# Predicted effects of mutations in a minibinder against a DUF937 domain-containing protein

The target is a DUF937 domain-containing protein from Xanthomonadaceae.

Target sequence: MNSNLESLAQQLSTHGNAPVPPEARQQVEQIVQQAPPQALSAGLQDAFNSDQTPPFAQMVGQLFGHANEQQKSGILGALLGGLGGASHPVVQQAGIDPNAPARATPQQVEQIAQQAQQQNPGIVGQMSQFYAQHPTLVKSLGGMALAVMLGRMHGSTRH

Starting minibinder, the first reference: SREEFIDELYGLKGKWRLGVLSKEDFERMAKEIREEASKYGERVEELVEKFLELVEKARREPPKAKEYYEDILKALNDVLDEVNSQ

A model of the two together, with the target as the first chain:
Amino acid sequence: MNSNLESLAQQLSTHGNAPVPPEARQQVEQIVQQAPPQALSAGLQDAFNSDQTPPFAQMVGQLFGHANEQQKSGILGALLGGLGGASHPVVQQAGIDPNAPARATPQQVEQIAQQAQQQNPGIVGQMSQFYAQHPTLVKSLGGMALAVMLGRMHGSTRH
Amino acid sequence: SREEFIDELYGLKGKWRLGVLSKEDFERMAKEIREEASKYGERVEELVEKFLELVEKARREPPKAKEYYEDILKALNDVLDEVNSQ
Repeated sequence: MNSNLESLAQQLSTHGNAPVPPEARQQVEQIVQQAPPQALSAGLQDAFNSDQTPPFAQMVGQLFGHANEQQKSGILGALLGGLGGASHPVVQQAGIDPNAPARATPQQVEQIAQQAQQQNPGIVGQMSQFYAQHPTLVKSLGGMALAVMLGRMHGSTRH
Repeated sequence: SREEFIDELYGLKGKWRLGVLSKEDFERMAKEIREEASKYGERVEELVEKFLELVEKARREPPKAKEYYEDILKALNDVLDEVNSQ
């Protein structure tokens, strides 16, 4: 892949875990919209698993805060899907009302994601596939997460 | 838009998995999903109908929700694979 992607990843990494400026978010969104879903999923999986980024569950909670109502239902449905659905004890423990997913906080969703990670070894891959379909959410990742994602996507296309 | 279509698909499945998908919500969302599916051609429409049939069947049988989960997920992924191939 070209050096422009590598340069963007380096620029993004300077923001650490903070949001990137709107211009950089637009560049990321365009890249994500045009990238093969498999490459995006691999990059997202690296970003979720990296020791340079926040823990997976914290990142999912933050992305939930940027989601629209339909996306929030989709995120919660995906997280709970492998746990047997909304009847899982973590829903009550976190204080989530399944009838009002839009009212869930990032912290409540983080609790769900932590339980999902403990009980569903495939959850990081499943959520990476979910977010690969949602460029408007992916652009909201912090700069280091975006840099890790783009770095893996660059490496994936070299061969 | 494609992302809006994908949002509707995941949103319907999400509401179903959360146990909050009423008959009225299903009918409204299914109509919107069918209208968007027509923009992608007959193969997408066929896959969407399979997905919608499964969700409606599962919606009517709440105690069996976990028995439907993998079939609904596969049906959704089949729609996404076809949409993404275009």

All structures and outcomes below are computed; none has been measured in an experiment.

## Y10H/L18M/N84S

The Y10H/L18M/N84S mutant ranks far worse than the reference, which stays unchanged. Y10 and L18 sit on the binder's first helix, N84 on its fourth. H10 still rests against target residues F130 and H134, as Y10 does. M18 keeps S73 and L76 but loses P98 and P101, while S84 gives up N84's contact with P37 and its hydrogen bond to Q133. The shorter serine probably cannot reach as far as asparagine, but the three mutations came together and their shares cannot be separated.

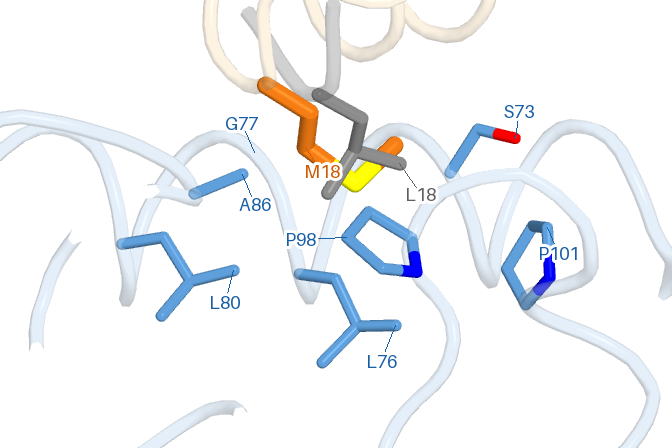
L18M in close-up, with the old side chain in gray, the new one in orange and target residues S73, L76, G77, L80, A86, P98 and P101 in blue. The close-ups each come from a single predicted structure, whose polar contacts are dashed; the text goes by what most predictions agree on, which may be fewer bonds.

## Y10I/G14H/N84L

Also far worse than the reference is the Y10I/G14H/N84L mutant, so nothing is carried forward. In the reference, Y10 lies against F130 and H134 of the target, G14 on the same helix comes only lightly near S73, G74 and G77, and N84 contacts P37 and hydrogen-bonds to Q133. The model finds no dependable placement for the mutant. Histidine is much bulkier than glycine and may crowd the helix against the target, though the loss cannot be assigned to any one of the three mutations.

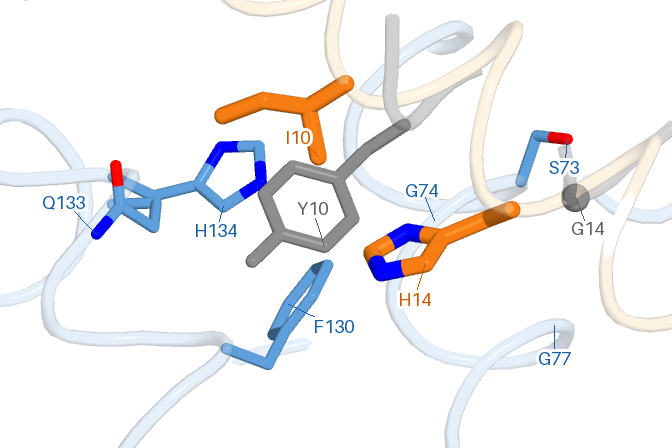
Y10I and G14H in close-up, with target residues S73, G74, G77, F130, Q133 and H134.

## M29R

The M29R mutant ranks better and becomes the reference, so R29 is carried forward. Position 29 is on the binder's second helix, where M29 has only a slight contact with the target's Q70. R29 forms a hydrogen bond to Q70, a likely gain because arginine is a strong hydrogen-bonding partner for a polar glutamine and methionine is not. Elsewhere, the binder's L80 gains a contact with Q133, and L18 loses its contact with S73.

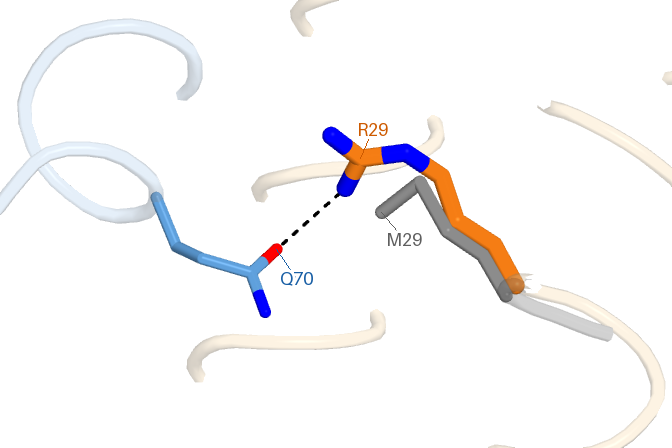
M29R in close-up, with target residue Q70.

## K15D

The K15D mutant ranks far worse, and the reference keeps K15. This residue, on the first helix, lies against the target's S73. With aspartate there, the predicted complex no longer settles into a reliable arrangement. The mutation shortens the side chain and reverses its charge, and either change could be responsible; one contact with an uncharged serine does not show which.

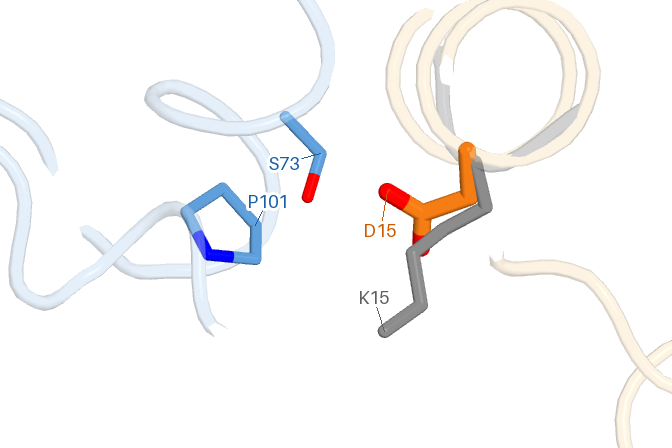
K15D in close-up, laid onto the earlier design's pose, with target residues S73 and P101.

## Y10Q

On its own, the Y10Q mutation ranks far worse than the reference, and Y10 is retained. In the current reference, the tyrosine touches F130, Q133 and H134 of the target. Q10 keeps F130 and makes a hydrogen bond to H134, but its contact with Q133 is gone. The new hydrogen bond evidently does not make up for the change. A plausible reason is that glutamine lacks the broad aromatic ring that tyrosine lays against F130.

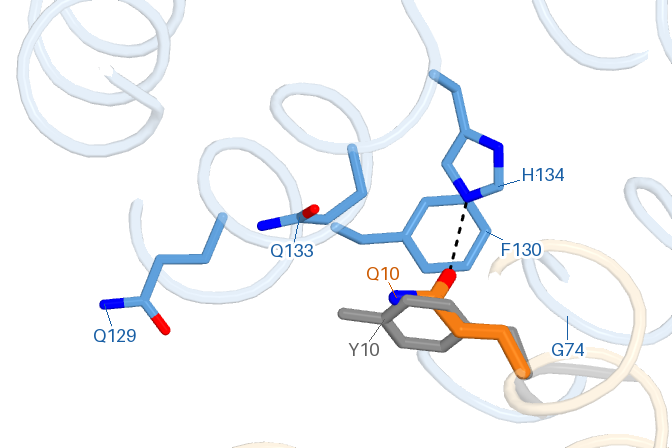
Y10Q in close-up, with target residues G74, Q129, F130, Q133 and H134.

## Y10M

The Y10M mutant ranks worse than the reference, though not by as wide a margin as Y10Q, and it is not adopted. M10 touches the same three target residues as Y10: F130, Q133 and H134. The differences lie further along the helix, where R17 loses its side-chain hydrogen bond to the backbone of G81 and its contact with G84, while L18 gains G77. Methionine is large and nonpolar, which may explain the milder loss, but it has no aromatic ring.

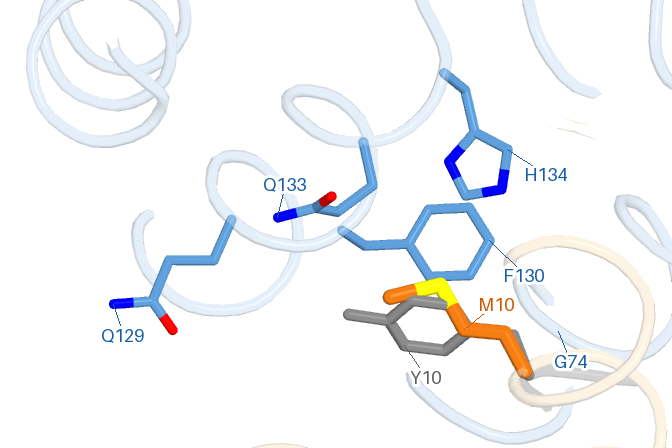
Y10M in close-up, with target residues G74, Q129, F130, Q133 and H134.

## Y10R

With Y10R, the design ranks far worse, and the reference again keeps its tyrosine. The contacts at stake are the same: F130, Q133 and H134 on the target. No trustworthy placement is predicted for the arginine mutant. Arginine is long enough to span the site, so length alone is unlikely to be the problem; its positive charge is probably a poor match for a place where tyrosine lies against a phenylalanine.

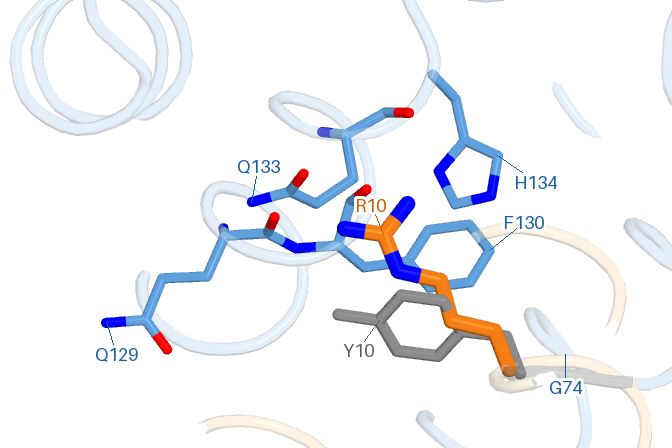
Y10R in close-up, laid onto the earlier design's pose, with target residues G74, Q129, F130, Q133 and H134.

## I6Q/K15R/L18F

The I6Q/K15R/L18F mutant ranks far worse, leaving the reference as it was. All three positions are on the first helix. In the reference, I6 contacts the target's Q133, K15 contacts S73, and L18 contacts L76 and P101. The mutant has no well-defined predicted pose. K15R preserves the positive charge, so the more drastic changes may be the polar glutamine at 6 and the bulky ring at 18, but the combination does not isolate either.

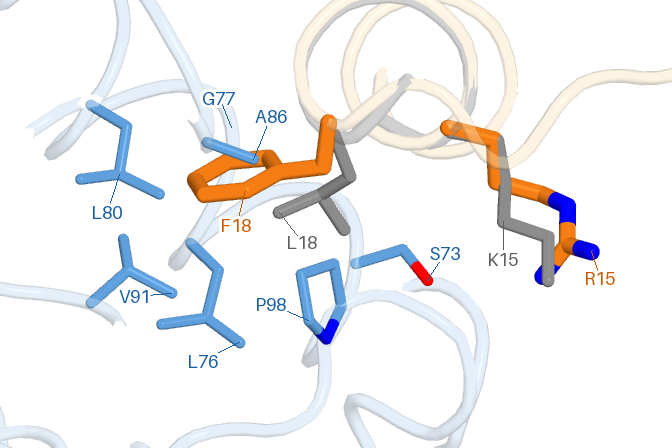
L18F and K15R in close-up, laid onto the earlier design's pose, with target residues S73, L76, G77, L80, A86, V91 and P98.

## G11S

The G11S mutant ranks far worse than the reference, so the glycine stays. G11 is on the first helix, only lightly touching Q70 and S73 of the target. S11 makes a firmer contact with Q70, yet two hydrogen bonds disappear nearby: D7 to N68 and R29 to Q70. Even serine's small side chain is bulkier than glycine's lone hydrogen, and that extra size may be enough to disturb the neighboring contacts.

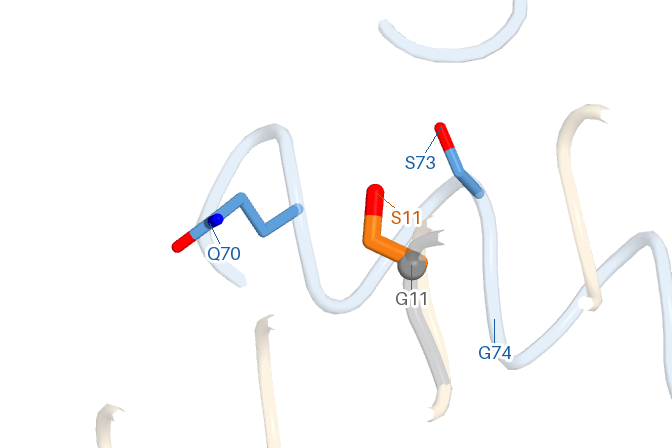
G11S in close-up, with target residues Q70, S73 and G74.

## R29Y

Replacing the arginine at 29 gives the R29Y mutant, which ranks far worse; R29 remains in the reference. The arginine's hydrogen bond to the target's Q70 is lost, and Y29 makes only a marginal contact there. At the other end of the interface, E3 also loses its hydrogen bond to the backbone of T136. Tyrosine can hydrogen-bond too, but it carries no positive charge and is less flexible, which may leave it less suited to this site.

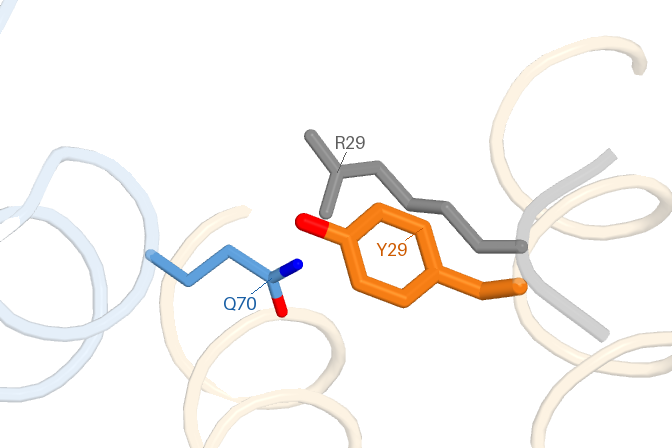
R29Y in close-up, with target residue Q70.

## I6L/E8H/K15G

The I6L/E8H/K15G mutant ranks far worse, and none of its mutations is kept. On the reference's first helix, I6 contacts Q133 of the target, E8 just grazes Q70, and K15 contacts S73. The mutant again lacks a dependable predicted pose. I6L is a mild swap between nonpolar side chains, whereas K15G removes a whole charged side chain and tends to loosen a helix. That makes K15G a reasonable suspect, not an established cause.

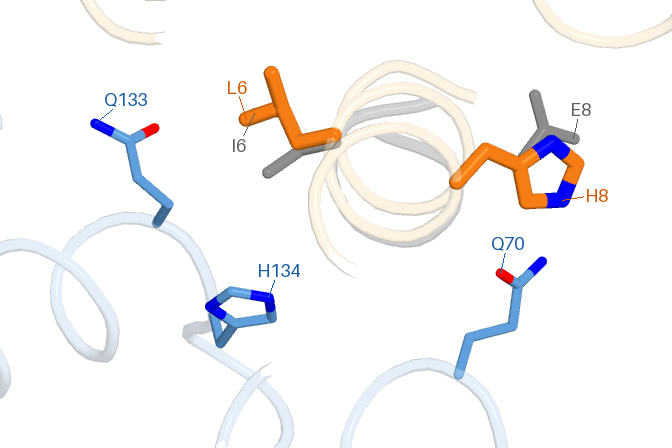
I6L and E8H in close-up, laid onto the earlier design's pose, with target residues Q70, Q133 and H134.

## E8I

The E8I mutant ranks worse than the reference, which keeps E8. Both side chains have only a faint contact with the target's Q70, so little changes at the site itself. Elsewhere, R17 loses its hydrogen bond to the backbone of G81, V20 loses P98, and R29 loses its hydrogen bond to Q70, while L18 gains G77. These losses fit the lower rank, but the contacts do not show why a change at position 8 would cause them.

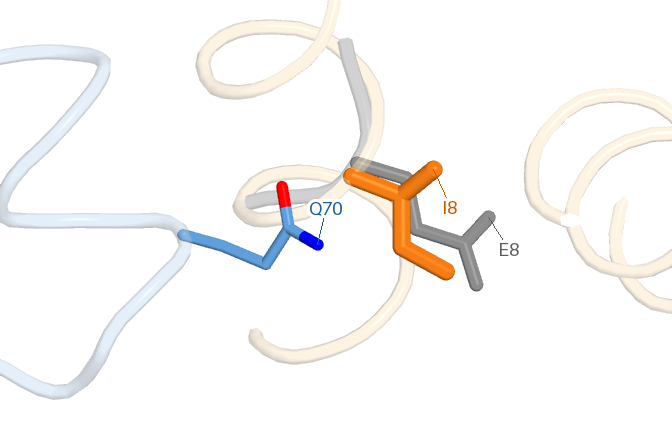
E8I in close-up, with target residue Q70.

## R17I

The R17I mutant ranks better and becomes the new reference, now carrying R29 and I17. R17, on the first helix, touches G77, G81 and G84 of the target and hydrogen-bonds to the backbone of G81. I17 gives up that hydrogen bond and the G84 contact, keeps G77 and G81, and adds L80. The likely benefit is that a compact, nonpolar side chain suits a surface of glycines and a leucine better than a charged one does.

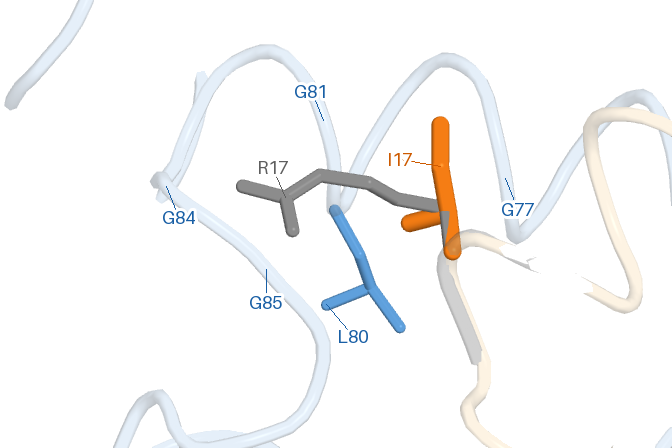
R17I in close-up, with target residues G77, L80, G81, G84 and G85.

## E3W/G11F/L18H

The E3W/G11F/L18H mutant ranks far worse, and the reference is unchanged. E3, near the start of the first helix, contacts H134, P135 and T136 and forms hydrogen bonds to T136's side chain and backbone, despite lying near the like-charged E29 of the target. G11 lightly touches Q70, S73 and G74, and L18 contacts P101. No reliable pose is predicted for the mutant. Tryptophan cannot replace glutamate's charged, hydrogen-bonding group, but G11F and L18H are also substantial changes, so the cause stays open.

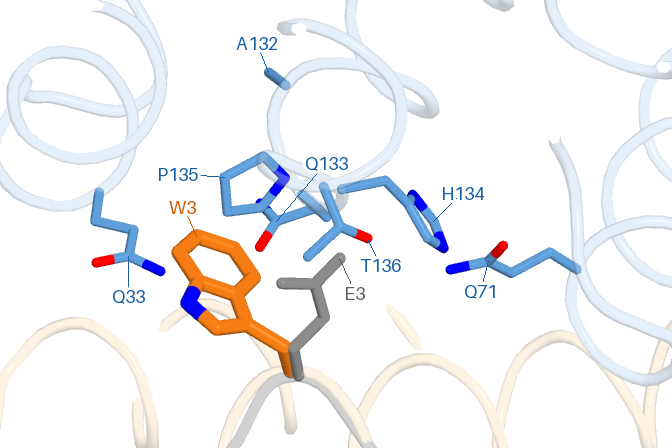
E3W in close-up, laid onto the earlier design's pose, with target residues Q33, Q71, A132, Q133, H134, P135 and T136.

## I17F

The I17F mutant ranks far worse than the reference, so I17 stays. F17 retains all of isoleucine's target contacts, G77, L80 and G81, and adds G85. Around it, V20 exchanges P98 for P101, and R29 loses its hydrogen bond to Q70. Since both side chains are nonpolar, the larger, stiffer ring is the likelier problem, perhaps shifting the helix slightly out of place.

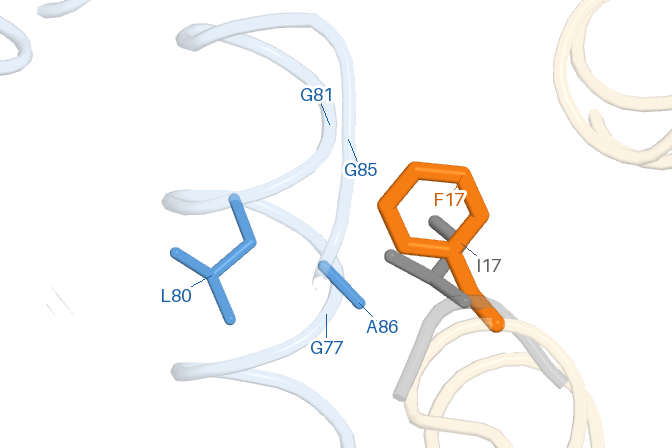
I17F in close-up, with target residues G77, L80, G81, G85 and A86.

## E8A/E36Y/E45R

The E8A/E36Y/E45R mutant ranks better and becomes the reference, with all three mutations carried forward alongside R29 and I17. A8 touches Q70 as faintly as E8 does. Positions 36 and 45, on the second and third helices, have no steady contact with the target before or after. The contacts therefore do not explain the gain, and it cannot be credited to any single mutation.

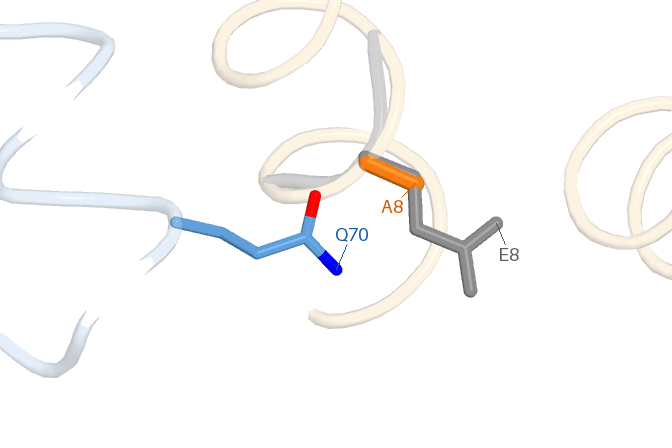
E8A in close-up, with target residue Q70.

## A8L

The A8L mutant ranks about level with the reference, which keeps A8. Leucine, like alanine, makes only a slight contact with the target's Q70. The larger nonpolar side chain appears to find nothing more to hold at this edge of the interface.

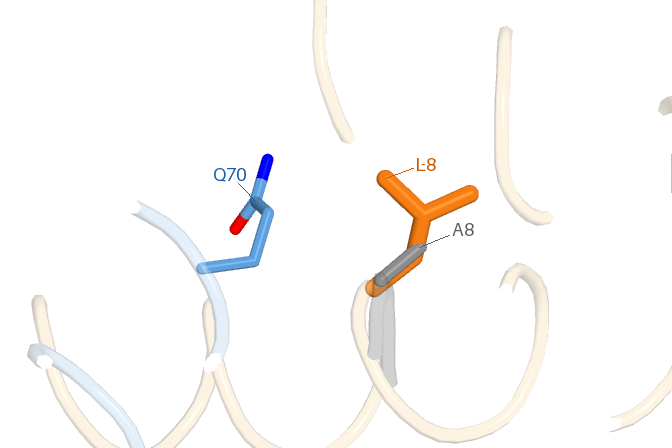
A8L in close-up, with target residue Q70.

## The overall best design

The best design is the one carrying E8A, R17I, M29R, E36Y and E45R. It ranks far better than the starting design, and its predicted interface is confident. In it, R29 forms a salt bridge with the target's E69 as well as its hydrogen bond to Q70.

Final design: SREEFIDALYGLKGKWILGVLSKEDFERRAKEIREYASKYGERVRELVEKFLELVEKARREPPKAKEYYEDILKALNDVLDEVNSQ

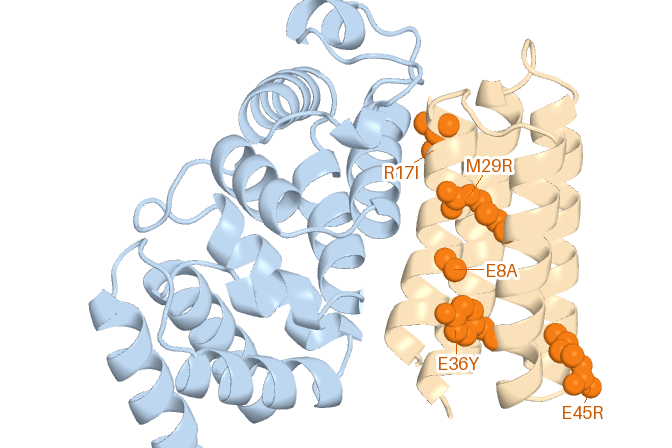
The whole final complex, with the target in pale blue, the binder in pale orange and the side chains that differ from the start as orange spheres.

## What this target wants from a binder

The predictions favor a binder whose first helix carries most of the interface. Position 10 has the clearest requirement: tyrosine, set against F130, Q133 and H134. Glutamine, arginine and, less severely, methionine all rank worse there as single mutations. Position 17 favors a compact nonpolar side chain beside G77, L80 and G81; arginine is workable, but phenylalanine is too much. Position 11 favors glycine, since even serine is costly.

Position 15 favors lysine over aspartate, and position 29, on the second helix, favors arginine, which can pair with E69 and Q70. Position 8 is less demanding: alanine and leucine rank alike in the final setting, although isoleucine ranks worse than glutamate in an earlier one.

Other preferences are less certain. Keeping E3, I6, G14, L18 and N84 is sensible, because every mutant that changes them ranks far worse, but always with other mutations alongside. D7, V20, Y69 and L80 also contact the target and were never varied, so their importance is only suggested by the predicted contacts.

What to avoid, on these predictions, is added bulk where the helix runs close to the target, a negative charge at 15, and the loss of the aromatic ring at 10. An extra contact is no guarantee either: S11, Q10 and F17 each gain one and still rank far worse.